# Stepwise mutation of a minibinder against a disulfide oxidoreductase

The target was a disulfide oxidoreductase: MAKSIMFTIYGAKQKCASCVHLPSALDTKEWLEAALIRKFPQAPLEFHYVDIDEPQSSDEKQRLAAAILNEEYFYPLVVLNGEVVAEGNPNLKMIAEKVEAILA

Starting binder: SEAARQAELAQFQRWGRMFVRKIAGSKMQLEDIKRRLREAIRRGDSRGEIEKLRRMVRKMEKLIANVKELKAILQEFVEEIAN

All structures and effects on binding described here came from computational prediction, not from laboratory measurement.

Step 1. Under L63Y and F77Y, predicted binding to the target was essentially unaffected. On the binder's second helix, Y63 kept the leucine's contacts and added a hydrogen bond to target E87. Y77, however, only grazed target R38, whereas the phenylalanine had rested against A35, R38 and L92. A gain may have offset a loss. The starting design remained the parent, the best so far and the basis for the next mutation.

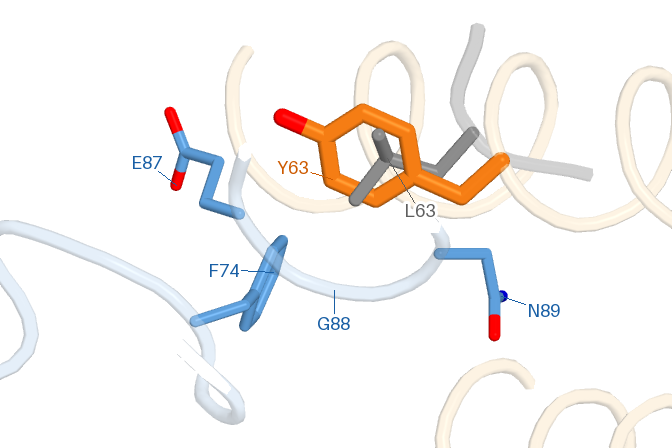
L63Y is shown with the old side chain in gray, the new one in orange, and target F74, E87, G88 and N89 in blue. The close-ups each come from a single predicted structure, whose polar contacts are dashed; only those that persist from model to model count as bonds in the text.

Step 2. Carrying R21K, the binder was predicted to attach with about equal firmness. Arginine and lysine at this first-helix position both just brushed target H21, so exchanging one positive side chain for another probably put little at stake. The parent was kept.

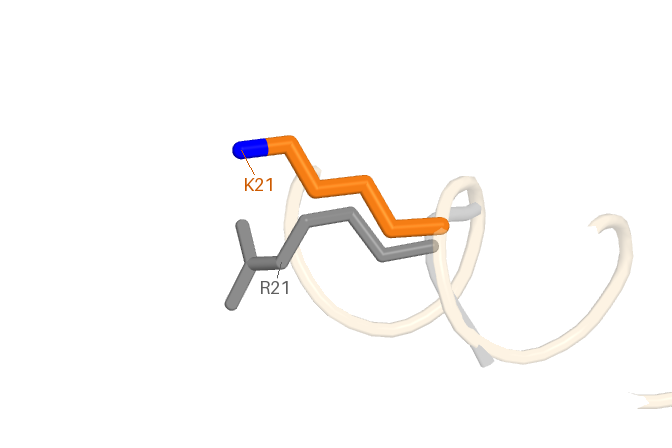
R21K is shown, with no target residue near enough to draw.

Step 3. E8D favored complex formation in the model. Aspartate, one methylene group shorter than glutamate, preserved the salt bridge from the first helix to target R38. Binder E80 and I81 lost their contacts with that arginine and nothing new formed, so the contacts did not explain the gain. This variant became the parent.

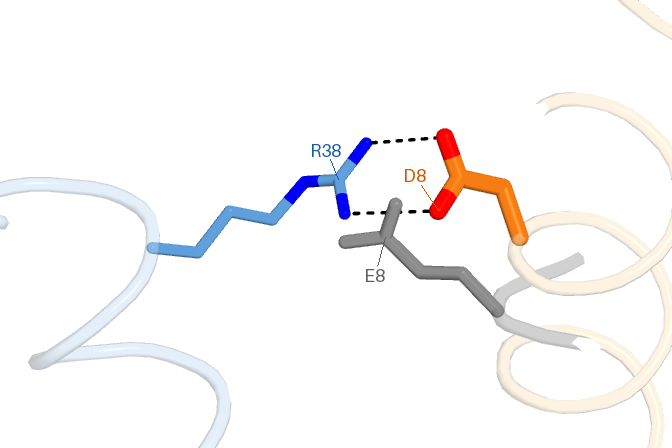
E8D is shown with target R38.

Step 4. As for G25A with M56K, the binder was computed to bind worse. A25, on the first helix, settled against target L22. On the second helix, K56 still lay against target F74 and replaced methionine's packing on target E71 with a salt bridge and a backbone hydrogen bond. Nearby, though, binder K52 and K59 lost their hydrogen bonds to the backbone of target N70 and E72, which may have outweighed the gains. Neither mutation was tested alone, and both were dropped.

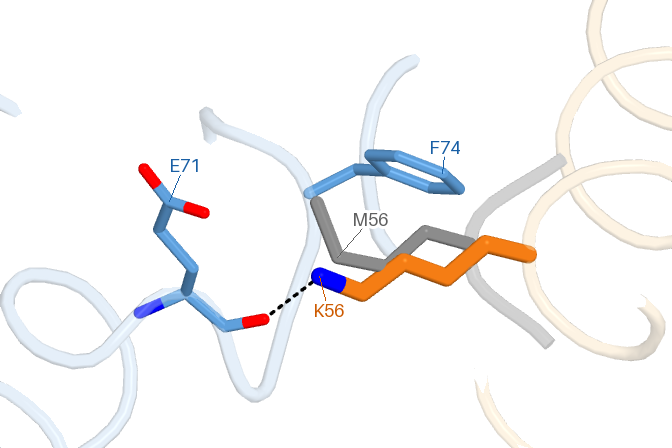
M56K is shown with target E71 and F74.

Step 5. Under W15F and L63I, modelled binding was improved. On the first helix, the smaller ring of F15 stayed against target W31 and A34 while trading A35 for E30. The branched I63 kept target G88 and touched F74 in place of N89. Binder F12 and F77 also gained packing, although D8 lost its salt bridge. A closer nonpolar fit was a plausible cause, but the credit could not be divided. Both mutations entered the parent.

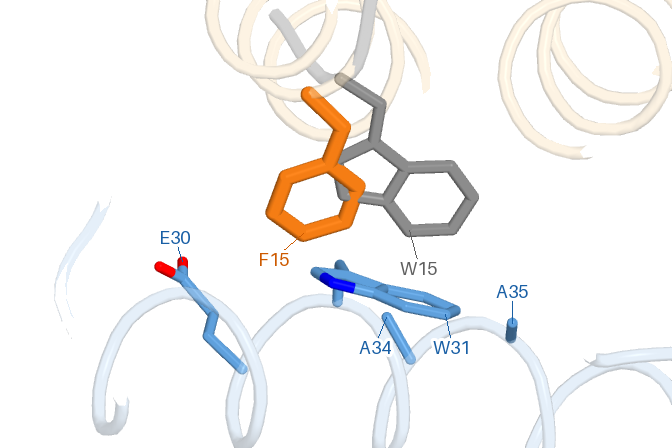
W15F is shown with target E30, W31, A34 and A35.

Step 6. The sequence containing E69T was predicted to bind more loosely. Binder E69, on the second helix, had formed a salt bridge with target K93, whereas the short, neutral threonine made no lasting contact. The loss of reach or charge probably mattered, and a new hydrogen bond from binder Q11 to target E30 did not compensate. E69 was retained.

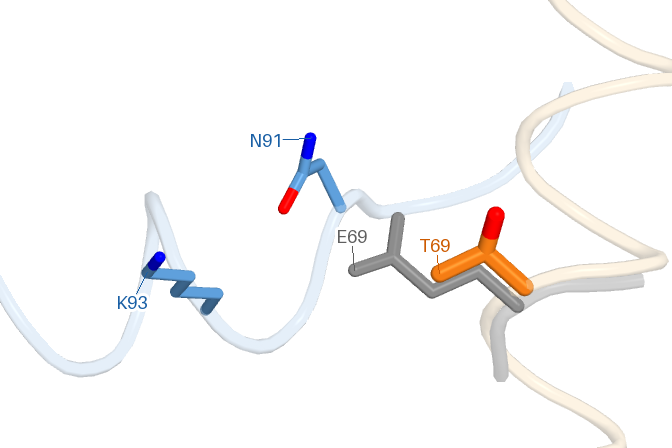
E69T is shown with target N91 and K93.

Step 7. Under M56Y, computed binding was worse. Tyrosine covered target E71 and F74 as methionine had, and added a hydrogen bond to the E71 backbone. Yet binder K52 and K59 lost the same backbone bonds as in step 4. The repetition suggested that flexible, uncharged methionine fitted this target loop in a way that let its neighbors bond too. The parent stood.

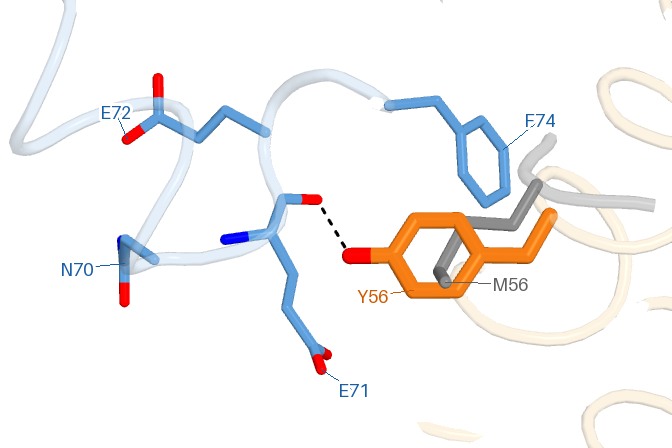
M56Y is shown with target N70, E71, E72 and F74.

Step 8. Carrying K52R, the binder was expected to hold the target about as firmly as the parent did. The lysine, on the second helix, had bonded to the backbone of target N70 and leaned on E71. Arginine formed a salt bridge with E71 instead, apparently an even trade, and was not adopted.

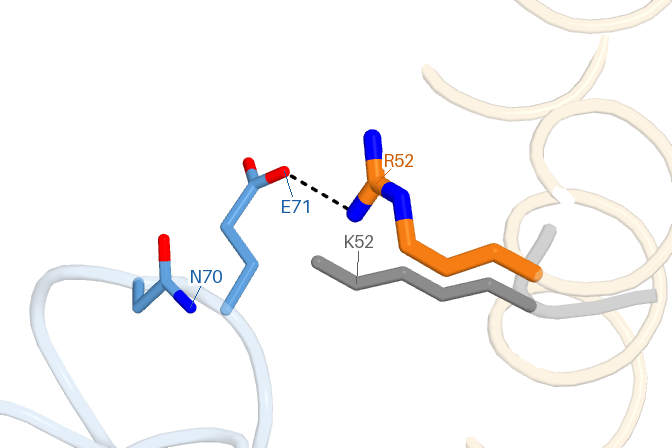
K52R is shown with target N70 and E71.

Step 9. L70D was predicted to favor complex formation. This second-helix leucine had made nonpolar contact with target W31 and L92. Aspartate instead hydrogen-bonded to target N89 and to the backbone of N91 and L92, while binder K22 gained bonds to target T28 and N89. Backbone NH groups in a loop are good partners for a carboxylate, and leucine cannot bond to them, which likely explained the gain. D70 was carried forward.

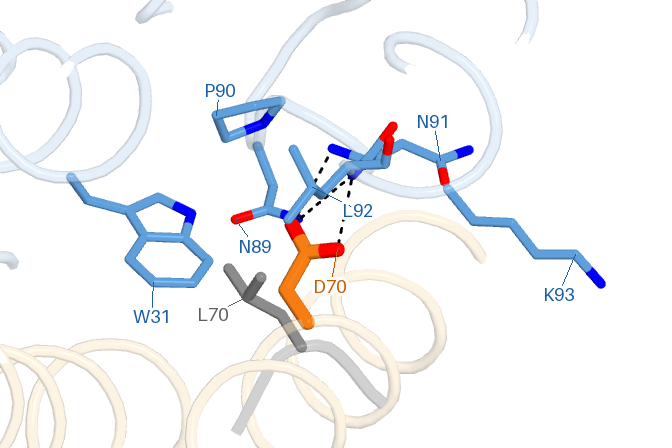
L70D is shown with target W31 and the stretch from N89 to K93.

Step 10. As for N66D, the modelled binder ended up binding about as well as before. This second-helix residue kept its backbone hydrogen bond to target N89 and added a bond and packing with N91. Polar groups must shed water to pair up, so an extra bond may bring no net benefit. The parent kept N66.

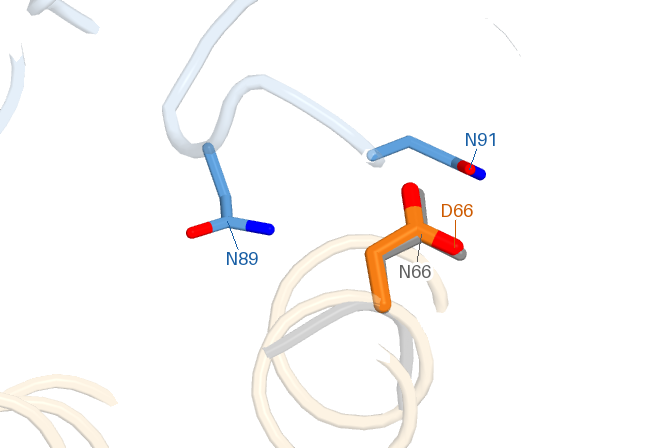
N66D is shown with target N89 and N91.

Step 11. Under K59R and E80Q, both on the second helix, predicted binding was preserved. R59 reproduced lysine's main interactions with the target: the bond to the E72 backbone, the packing against F74 and the salt bridge with E87. Binder E80 had scarcely reached target R38 in this parent, so glutamine's lack of contact probably cost little. Neither mutation was kept.

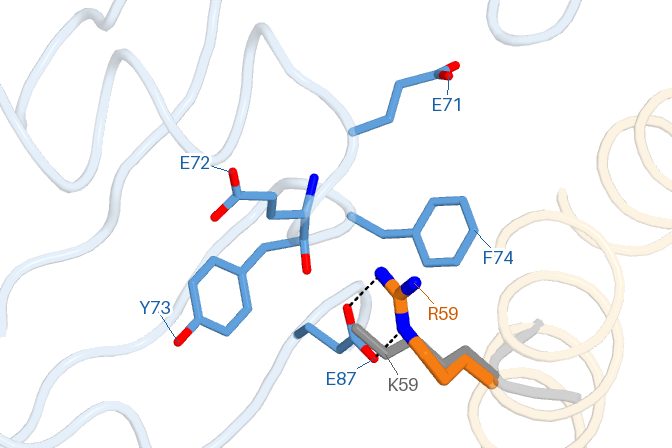
K59R is shown with target E71, E72, Y73, F74 and E87.

Step 12. The sequence containing G25M and D70I bound far more loosely in the prediction. M25 gained packing against target H21 and L22. I70 touched target W31 but gave up all of aspartate's hydrogen bonds to N89, N91 and L92. Together with step 9, this pointed to the lost bonds as the likely cause, though added bulk at binder position 25 could have contributed. The pair was discarded.

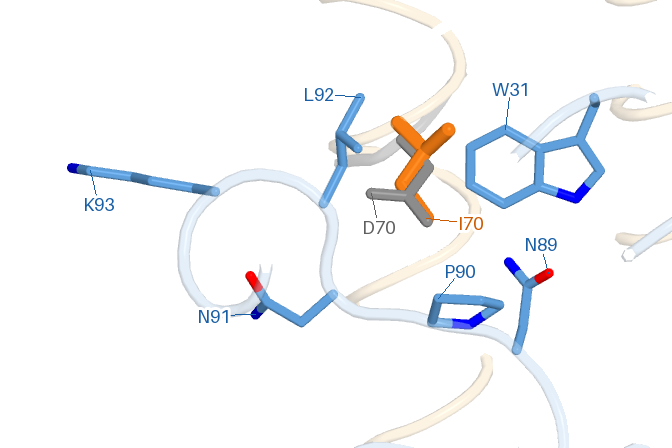
D70I is shown with target W31 and the stretch from N89 to K93.

Step 13. Under F77D, modelled binding was about the same. Phenylalanine had spread across target W31, A35, R38, K39 and L92, while aspartate made only a salt bridge with R38. Binder E80 also paired with that arginine, so charge attraction may have made up for the lost packing. F77 stayed in the parent.

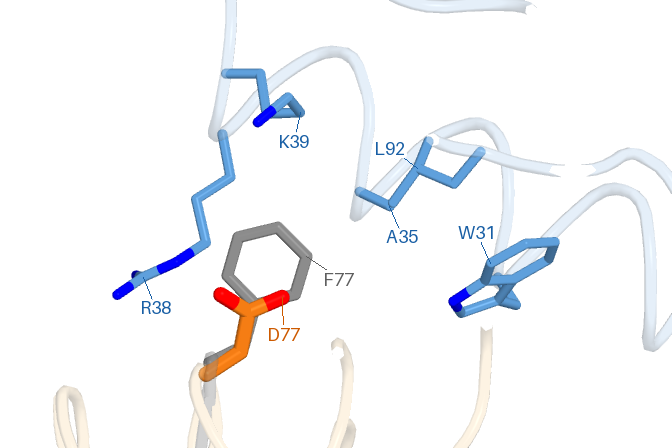
F77D is shown with target W31, A35, R38, K39 and L92.

Step 14. Carrying L74N, the binder was predicted to attach more firmly. Like leucine, asparagine at this second-helix position lay against target W31, but it also hydrogen-bonded to it. Tryptophan is largely nonpolar yet has a ring NH, so a similarly sized side chain with an amide plausibly suited it better. Binder D70 also gained contact with target W31, as binder F12 and F77 lost theirs. This variant became the parent.

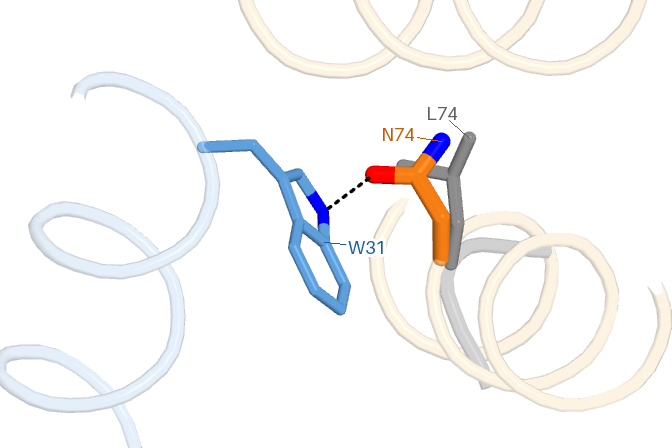
L74N is shown with target W31.

Step 15. I33L with F77M left computed complex formation largely unaffected. On the first helix, L33 met target F74 just as isoleucine had. M77 kept phenylalanine's contacts with target A35, R38 and K39 but not L92. Both sites seemed to tolerate a different nonpolar shape, and the parent was unchanged.

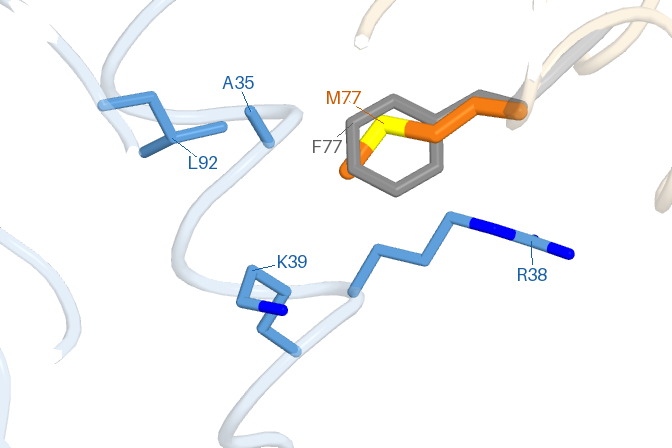
F77M is shown with target A35, R38, K39 and L92.

Step 16. As for K52Q, the binder was expected to bind about as well as before. Glutamine made the same hydrogen bond to the backbone of target N70 as lysine, suggesting that a positive charge was unnecessary here. The mutation was not carried forward.

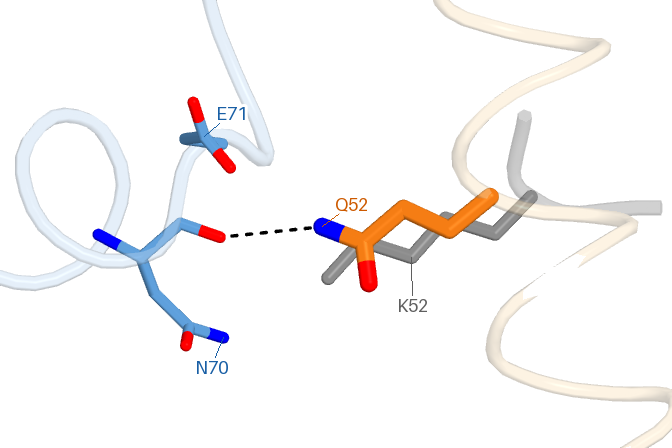
K52Q is shown with target N70 and E71.

Step 17. Under I81D, predicted binding was preserved. Near the end of the second helix, isoleucine's packing against target R38 gave way to a salt bridge. As in step 13, this arginine seemed to accept either a nonpolar neighbor or an acidic partner. The parent kept I81.

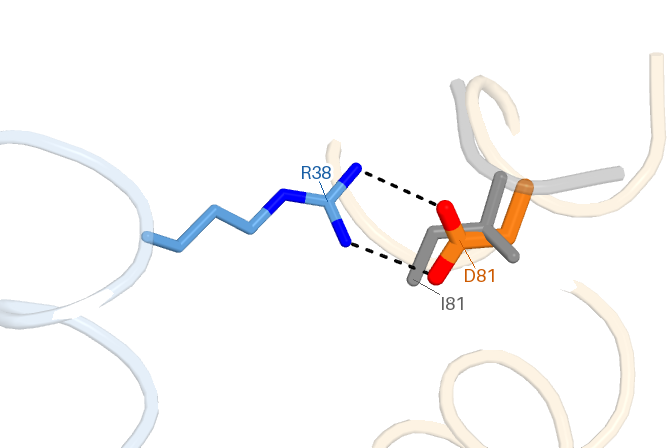
I81D is shown with target R38.

Step 18. The sequence containing E69D was computed to bind far more loosely. In this parent E69 only skimmed target N91, and the shorter aspartate had no stable contact, a local difference too small to explain the drop. Elsewhere, binder F15, R21 and K22 lost contacts with target A34, P23 and T28, respectively, while other contacts appeared, hinting that the whole binder had shifted. The mutation was rejected.

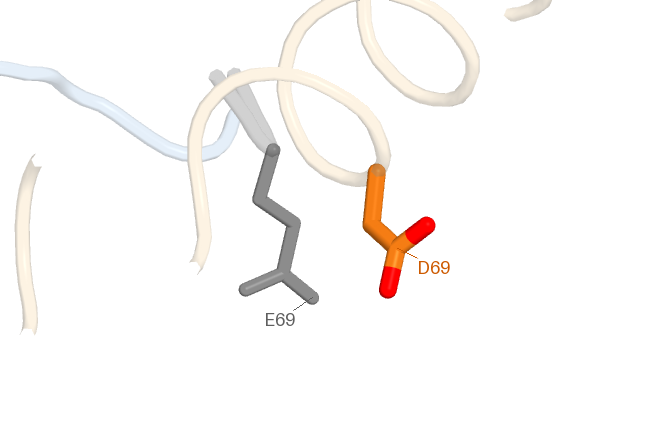
E69D is shown with the old binder laid onto the new pose and no target residue near enough to draw.

The best design overall came from step 14 and carried E8D, W15F, L63I, L70D and L74N. It was predicted to bind far better than the start, and its interface was modelled with confidence.

Final binder: SEAARQADLAQFQRFGRMFVRKIAGSKMQLEDIKRRLREAIRRGDSRGEIEKLRRMVRKMEKIIANVKEDKAINQEFVEEIAN

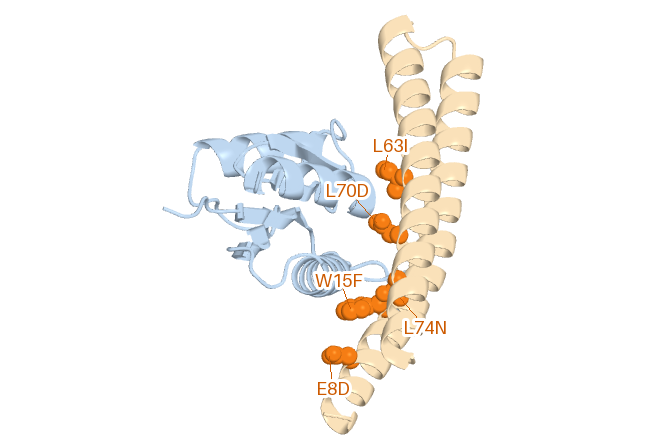
The whole final complex is shown with the target in pale blue, the binder in pale orange, and side chains that differ from the start as orange spheres.

Around target W31, the predictions favored nonpolar cover from binder F15, M18 and F19, together with precisely placed polar groups. The clearest lessons were two replacements of leucine: asparagine at binder position 74, bonding to target W31, and aspartate at position 70, bonding to target N89 and the nearby backbone. Binder K22 added hydrogen bonds in the same region, and binder R14 paired with target E30.

Around target F74, the favored design used nonpolar I33, M56, M60 and I63, though I63 and F15 were only ever introduced together. At the edge of this patch, binder R36 and K59 paired with target E71 and E87, and long hydrogen-bond donors at binder positions 52 and 59 reached the target's backbone. Near target R38, the predictions preferred aspartate to glutamate at binder position 8 and accepted nonpolar or acidic side chains at 77 and 81.

The predictions argued against lysine or tyrosine at binder position 56, against shortening E69 even with its charge intact, and against a nonpolar residue at 70. They also gave little reason to add a contact for its own sake, since new bonds often changed nothing, and at position 56 they came with the loss of neighboring ones.